# Shaping a minibinder for a YkgJ family cysteine cluster protein

A glutamate sits in a loop of this target, bringing a negative charge to a surface it shares with aromatic rings, a proline and short strands. The target is a YkgJ family cysteine cluster protein from a Spirochaetota bacterium, possibly just one domain of it, and its partner is a helical minibinder of 75 residues. Every structure here is computed, and every outcome reflects how a predicted interface is rated, not a measurement.

Target sequence: MIYHNGLNFECQKCGNCCSGIPGYVYLTIDEIKNIARYLGIKPDDFIKKYTLKVIINGEPRLSLIETQNFDCIFYSKNKGCEIYPVRPYQCRSFPFWPANLENHEAWIKVSRLCPGVNRGRYYSAEEIREILLKQPDYNMNYFR

Starting binder: SLEEYEREVDRLIAEGDEDKLFAYYKILIKRVMELRERKEENPDDEELEREIQILYALAKRLAAQVFWIRLERNN

Predicted structure:
């Protein structure tokens, strides 16, 4: 594993992971409740305004919608991420995703996108493994 | 129709023109948002939900192509 000896990361708040890169940001029901509380709105209103149901590998998930330039709806260049303190686990766990950790080449590609990669706080191999294990199940069929 | 949207997406991807891909992406996203508003008034309409999901998936296909073109241009 490329993280055998640990890796360094510290968010520089550059916005590159939130801007200009198409992708999905998946949400659990608990994350929706937490973000809605932070924004001062009801969870149902949050779902209606900021999310869209998508089918991924046959599973229904809720994802944040994006703006016209592939930006996350909560991102703006002058303010950054409006929900940074309560951002979803997918965003909080960046760059420690399975695809980014697959091999050294994948990690190098992430370092070219994100100036915080290989800088700042040290994460041990065990800490990285825990981050990978804590990935939520985003399947809406388990929402209660 | 959904078939017309899909044919146009396929044609635009084959052509590979970044500006046209992005322009159509914006059209599809606008349509998705319009249908989402209609869905609020008709929450049990399964056909509308299916249309939204398919159009959004088509929009994401366009977005991926635009991103790929931009990445290669900066290579």
């Amino acid at each position: 594993m490329i993280y055998h000896n640990g890796l360094n990361f510290e968010c520089q708040k550059c916005g590159n992971c939130c801007s200009g890169i198409p992708g999905y940001v998946y949400l659990t029901i608990d994350e929706i409740k937490n973000i809605a509380r932070y924004l001062g709105i009801k969870p149902d209103d949050f779902i209606k305004k900021y999310t869209l149901k998508v089918i991924i590998n046959g599973e229904p998930r809720l994802s944040l919608i994006e703006t016209q330039n592939f930006d996350c709806i909560f991102y703006s260049k002058n303010k950054g991420c409006e929900i940074y303190p309560v951002r979803p686990y997918q965003c909080r766990s960046f760059p420690f995703w399975p695809a980014n950790l697959e091999n050294h080449e994948a990690w190098i590609k992430v370092s070219r996108l994100c100036p915080g990669v290989n800088r700042g706080r040290y994460y041990s191999a065990e800490e990285i493994r825990e981050i990978l294990l804590k990935q939520p199940d985003y399947n809406m069929n388990y929402f209660r | 129709s959904l078939e017309e949207y899909e044919r146009e997406v396929d044609r635009l991807i084959a052509e590979g023109d970044e500006d046209k891909l992005f322009a159509y992406y914006k059209i599809l996203i606008k349509r998705v948002m319009e249908l989402r508003e209609r869905k609020e008034e008709n929450p049990d309409d399964e056909e509308l939900e299916r249309e939204i999901q398919i159009l959004y998936a088509l929009a994401k296909r366009l977005a991926a192509q635009v991103f790929w073109i931009r990445l290669e241009r900066n290579n």

The binder's second and third helices face the target. Binder Tyr25 and Lys60 meet that glutamate, Glu66, while binder Arg36 reaches the target's backbone and binder Phe67 rests against target Ile21 and Pro22. Substitutions always refer to the binder, and each round is built on and compared with the best design so far.

## Round 1: F22L and R36T

The pair F22L and R36T ranks lower than the start. On the second helix, Phe22 lies against target Asn69 and Phe70, and Arg36 hydrogen-bonds to the backbone of target Lys48 and Thr51. The variant cannot be placed reliably. Threonine is probably too short to replace arginine, but losing the aromatic ring may also matter.

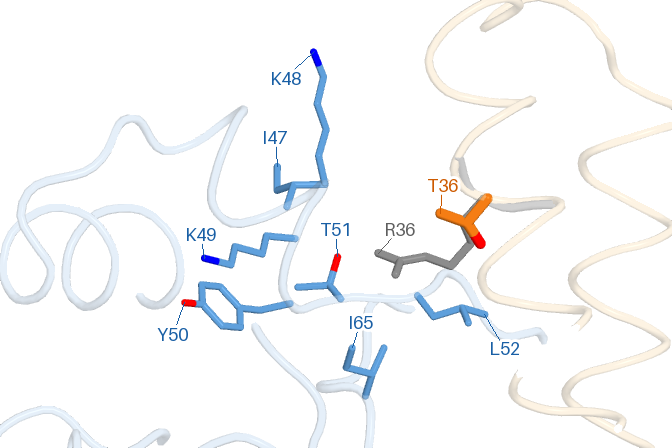
R36T overlaid on the earlier design's pose near target Lys48, Thr51 and Leu52, with the old side chain gray, the new one orange and target residues blue. In every panel, a dashed line is a polar contact in that particular model; only those that persist from model to model count as bonds in the text.

## Round 2: E40N and I52L

E40N with I52L brings a predicted gain. Glu40, on the second helix, only grazes target Lys48, whereas Asn40 rests against it and hydrogen-bonds to its backbone. On the third helix, Leu52 settles against the target's own Leu52, which isoleucine hardly reaches. Either closer fit could explain the gain, despite binder Phe22 losing touch with target Asn69. Both substitutions carry forward.

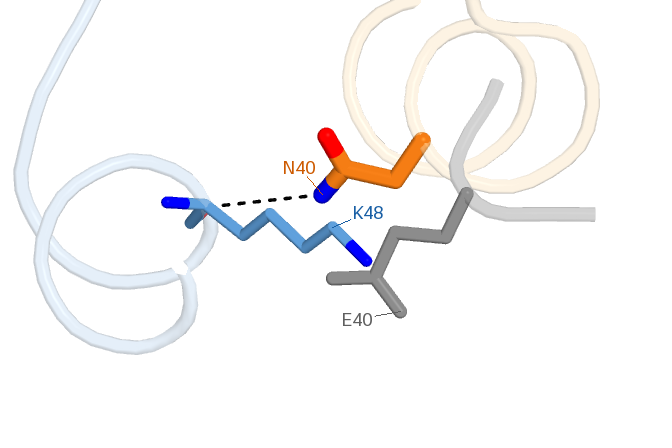
E40N beside target Lys48.

## Round 3: W68E

W68E is predicted to be neutral. Trp68, on the third helix, has no lasting contact with the target. Glutamate forms a salt bridge with target Lys109, and binder Leu71 also meets that lysine. An exposed charge pair may gain little over contact with water, and Trp68 stays.

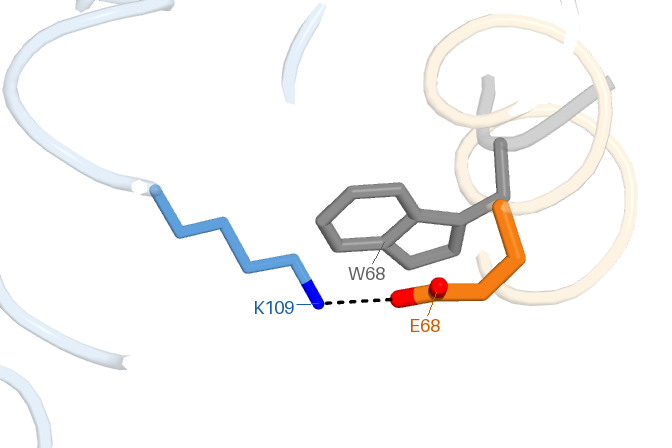
W68E and target Lys109.

## Round 4: E49Y

On its own, E49Y ranks lower. Glu49, on the third helix, now forms a salt bridge with Lys53 on a target strand. Tyrosine removes the charge and adds bulk, and the binder's placement becomes uncertain. This salt bridge appears to be worth keeping.

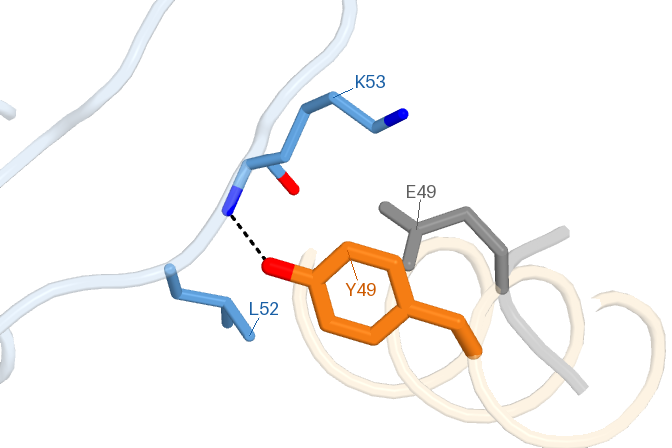
E49Y near target Leu52 and Lys53.

## Round 5: A57L and F67E

A57L and F67E produce a large predicted loss. Both sit on the third helix, where Ala57 skims target Tyr24 and Phe67 covers target Gly20, Ile21 and Pro22. No dependable binding geometry emerges. A charge would suit that nonpolar loop poorly, though the bulkier leucine could share the blame.

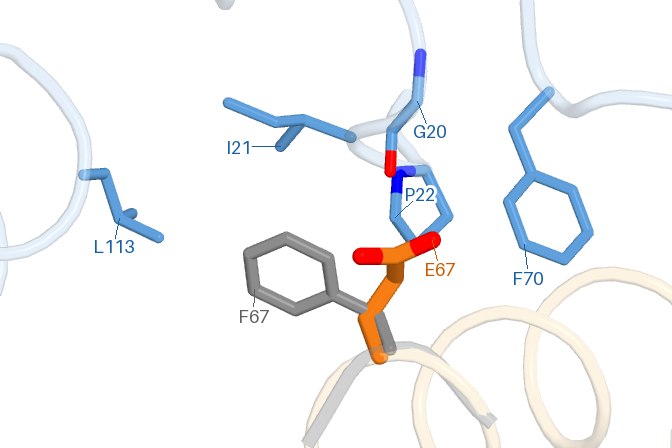
F67E overlaid on the earlier design's pose, near target Gly20, Ile21 and Pro22.

## Round 6: R36I and K60F

Together, R36I and K60F are predicted to be deleterious. Arg36 bonds to the backbone of target Lys48, Lys49 and Thr51. Lys60, on the third helix, bonds to the backbone of target Gly23 and pairs with target Glu66. Neither hydrophobic replacement can donate a side-chain hydrogen bond, which may be why the model finds no convincing placement.

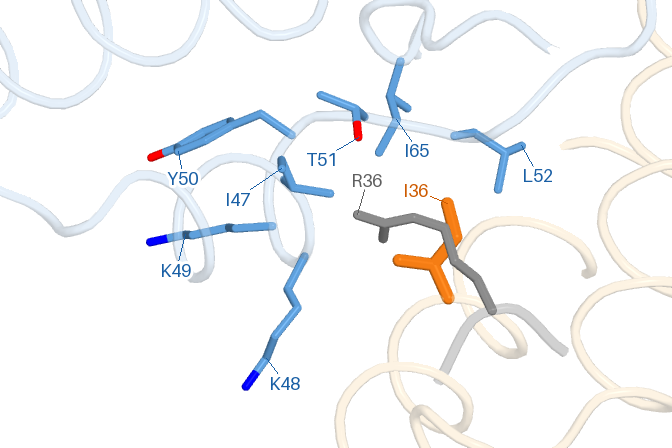
R36I near target Lys48, Lys49 and Thr51.

## Round 7: R36K and Q53I

With R36K and Q53I, the design ranks higher. Lys36 keeps arginine's hydrogen bonds to the backbone of target Lys48 and Thr51, drops the one to Lys49, and still lies along target Leu52 and Ile65. On the third helix, Ile53 touches target Lys53 and Ile55, as glutamine does.

A nonpolar side chain plausibly suits that strand surface better, but the two effects cannot be separated. Both substitutions join the best design so far.

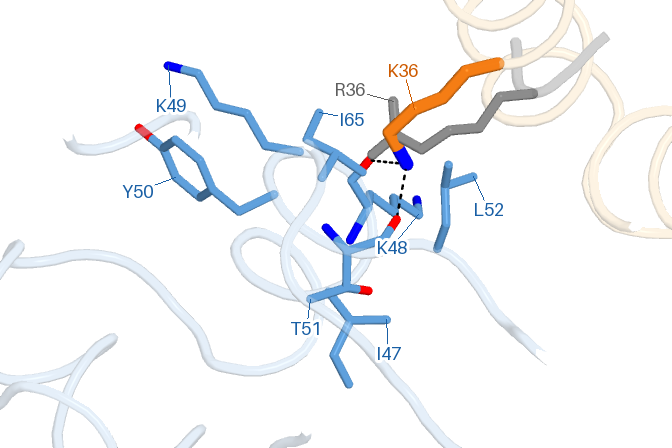
R36K among target Lys48, Thr51, Leu52 and Ile65.

## Round 8: Y56D

Y56D ranks far lower. Tyr56, on the third helix, nestles among target Tyr24, Leu52, Val54 and Glu66, and hydrogen-bonds to the Glu66 backbone. Aspartate makes only glancing contact with the first three.

The loss spreads: binder Lys36 leaves target Ile65, the two Leu52 residues separate, and binder Lys60 loses its bond to target Gly23. The ring seems to seat the whole interface, a job a small acid near Glu66 is ill suited for.

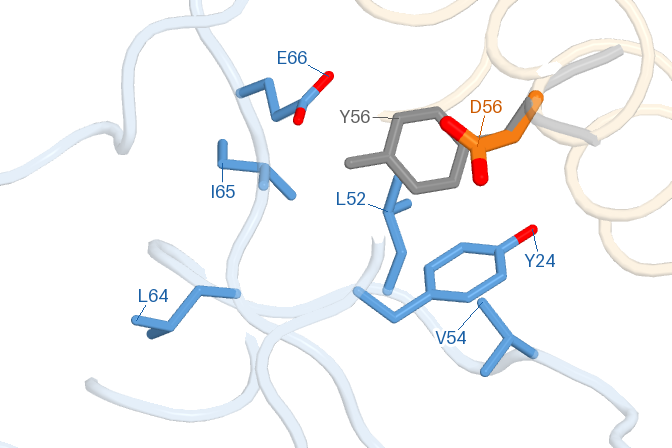
Y56D among target Tyr24, Leu52, Val54 and Glu66.

## Round 9: K36R and R70T

A large predicted loss follows K36R and R70T, with no trustworthy model of the complex. Lys36 holds the target's backbone at Lys48 and Thr51, while Arg70, on the third helix, just brushes target Phe70. Arginine forms those same backbone bonds in earlier designs, so the contacts do not explain a drop this size.

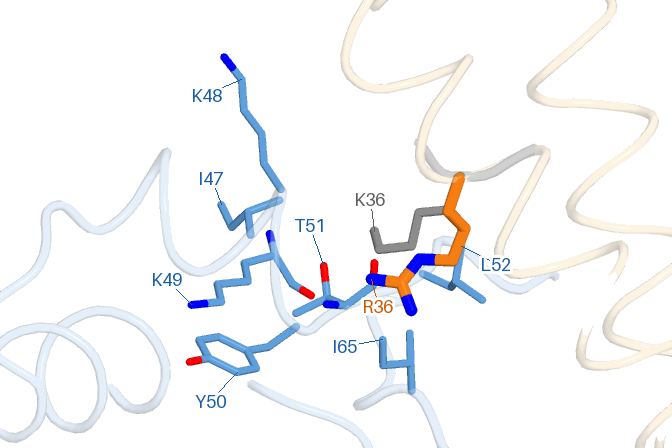
K36R overlaid on the earlier design's pose, near target Lys48, Thr51 and Leu52.

## Round 10: Y25K and E49M

Combining Y25K with E49M is predicted to be strongly deleterious. Tyr25, on the second helix, hydrogen-bonds to target Glu66 and the backbone of Thr67 and Phe70, with its ring against Gln68 and Phe70. Lysine lacks that flat surface, and methionine cannot keep Glu49's salt bridge to target Lys53. Either could account for the unresolved placement.

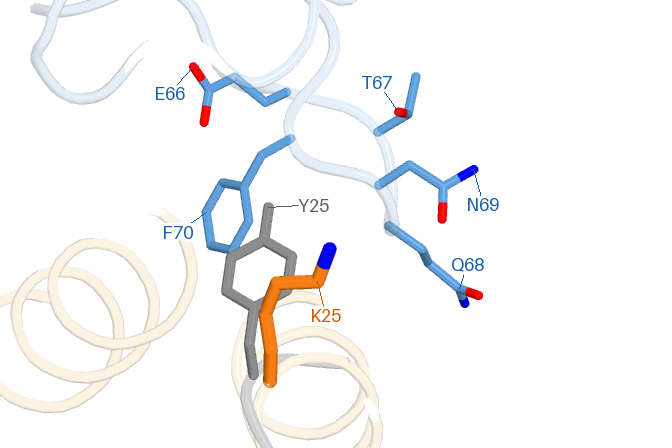
Y25K near target Glu66, Gln68 and Phe70.

## Round 11: Y25R and E49L

Y25R and E49L rank far lower as a pair. Arg25 forms a salt bridge with target Glu66 and touches Phe70, but gives up tyrosine's backbone bonds and its contact with Gln68. Leu49 touches target Lys53 without pairing with its charge. The new salt bridge apparently cannot make up for these combined losses.

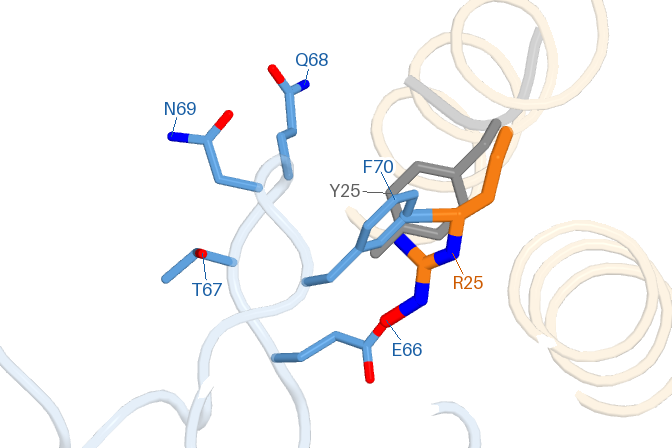
Y25R beside target Glu66 and Phe70.

## Round 12: K36P and F67Q

The outcome of K36P with F67Q is a predicted loss. Pro36 forfeits lysine's backbone bonds and scarcely reaches target Lys48, and binder Asn40 loses its bond there too. Proline may also distort the helix. Gln67 keeps target Pro22 but loses Ile21 and Leu113, both of which Phe67 reaches in the best design so far.

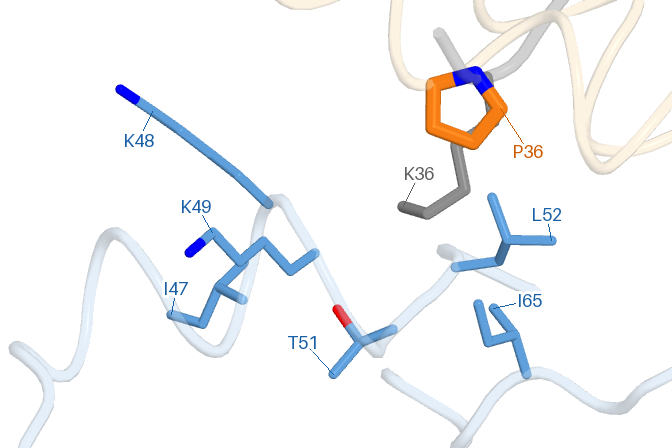
K36P near target Lys48, Thr51 and Leu52.

## Round 13: A64V and F67T

A64V with F67T leaves the ranking about the same. Position 64, on the third helix, only skirts target Pro22 as either residue. Thr67 keeps Pro22 while losing Ile21 and Leu113. The ring at 67 therefore seems dispensable, at least alongside Val64, but neither substitution is kept.

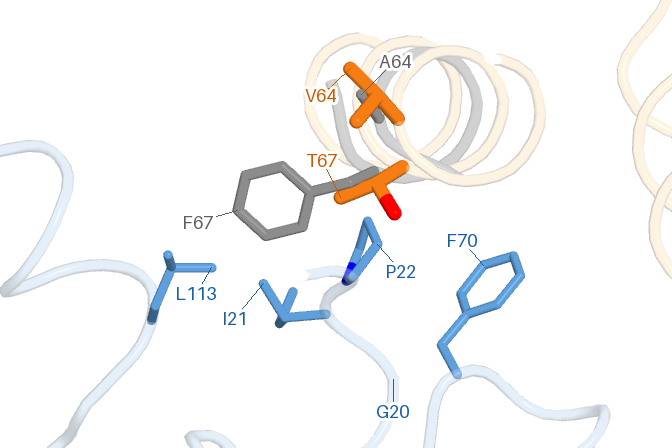
F67T and A64V near target Ile21, Pro22 and Leu113.

## Round 14: I53V and A57R

No clear change is predicted for I53V and A57R. Valine preserves isoleucine's contacts with target Lys53 and Ile55, and arginine engages target Tyr24 no more than alanine does. Both positions seem to allow some latitude, and the best design so far stands.

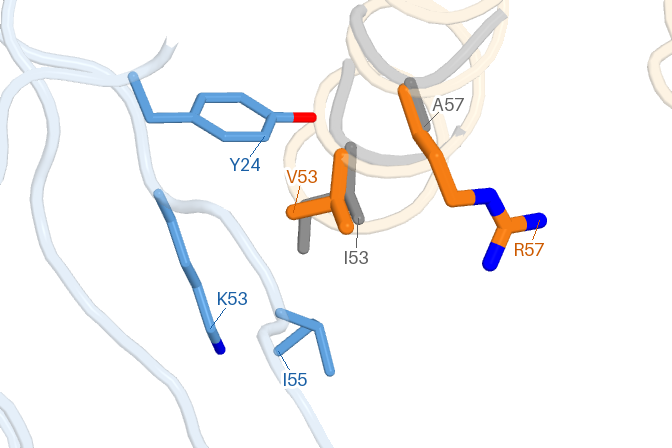
I53V and A57R near target Tyr24, Lys53 and Ile55.

## Round 15: I29V and F67Y

The variant carrying I29V and F67Y ranks lower. Val29, on the second helix, remains at the fringe of target Glu66, Thr67 and Gln68, like isoleucine. Tyr67 retains target Pro22 and Leu113 but loses Ile21. Since Thr67 also loses Ile21 without a net cost, that alone is an unconvincing explanation, and the smaller valine may contribute.

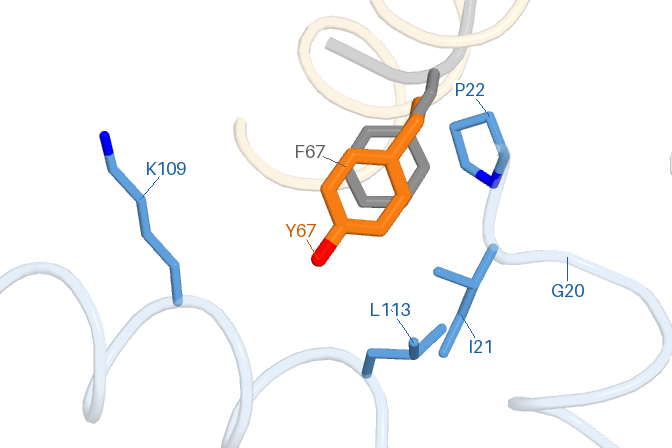
F67Y near target Ile21, Pro22 and Leu113.

## Round 16: I29L

I29L is predicted to be beneficial. Where isoleucine only skims the target loop, leucine makes firm contact with Gln68, perhaps because it branches farther from the backbone than isoleucine or valine.

Nearby hydrogen bonds rearrange. Binder Tyr56 gains one to the side chain of target Glu66, binder Lys36 trades target Thr51 for Lys49, and binder Tyr25 loses its bond to target Thr67. The substitution carries forward.

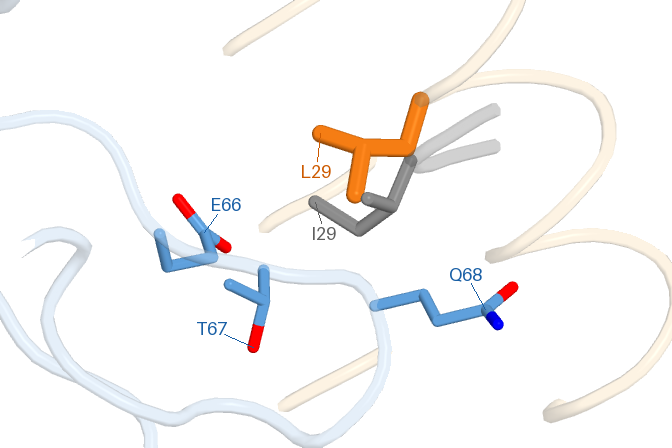
I29L beside target Glu66, Thr67 and Gln68.

## Round 17: K30S and L71I

K30S and L71I come out neutral in the prediction. Neither position 30 on the second helix nor 71 on the third holds a steady contact with the target, before or after. That probably explains the lack of effect, and neither is adopted.

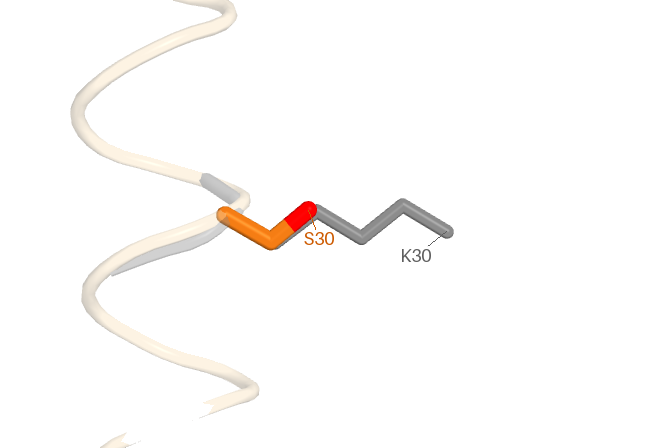
K30S, with no target residue close enough to be drawn.

## Round 18: K36T and E49R

K36T plus E49R gives a large predicted loss, and the binder's position is left in doubt. Threonine probably cannot span the distance to the backbone of target Lys48 and Lys49. Arginine puts a positive charge opposite target Lys53, where glutamate makes a salt bridge. Both are plausible causes.

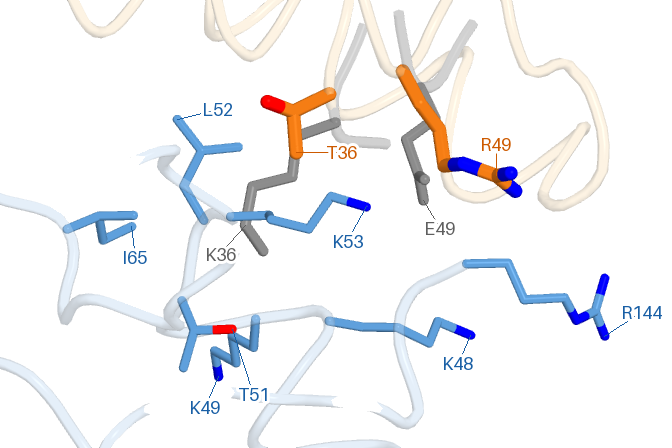
K36T and E49R near target Lys48, Lys49 and Lys53.

## The best design overall

The design from round 16 ranks far higher than the start, and its interface is predicted with confidence. It carries I29L, R36K, E40N, I52L and Q53I.

Final binder: SLEEYEREVDRLIAEGDEDKLFAYYKILLKRVMELKERKNENPDDEELERELIILYALAKRLAAQVFWIRLERNN

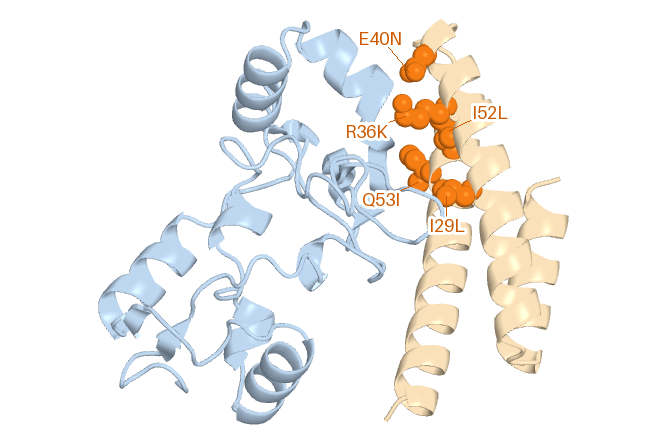
The final complex, with the target pale blue, the binder pale orange and side chains that differ from the start shown as orange spheres.

## What this target wants

The predictions favor an aromatic center with well-placed polar groups around it. Binder Tyr56 has the clearest support, filling the space among target Tyr24, Leu52 and Val54. Binder Tyr25 and Lys60 join it around target Glu66, though both are only ever changed alongside other positions.

Toward target Lys48, the favored design offers hydrogen-bond donors to the backbone: a long lysine at binder position 36 and asparagine at 40. Opposite target Lys53, the predictions favor glutamate at 49. Nonpolar side chains complete the fit, with leucine at 29 against target Gln68, leucine at 52, and isoleucine or valine at 53. Phenylalanine at 67 covers target Pro22, although threonine is tolerated together with Val64.

The predictions argue against a small acid at 56 and against giving up the negative charge at 49. With less certainty, because the substitutions come in pairs, they disfavor short or nonpolar residues at 36, basic residues at 25, phenylalanine at 60 and an acid at 67. An extra salt bridge at the rim brings no predicted benefit by itself.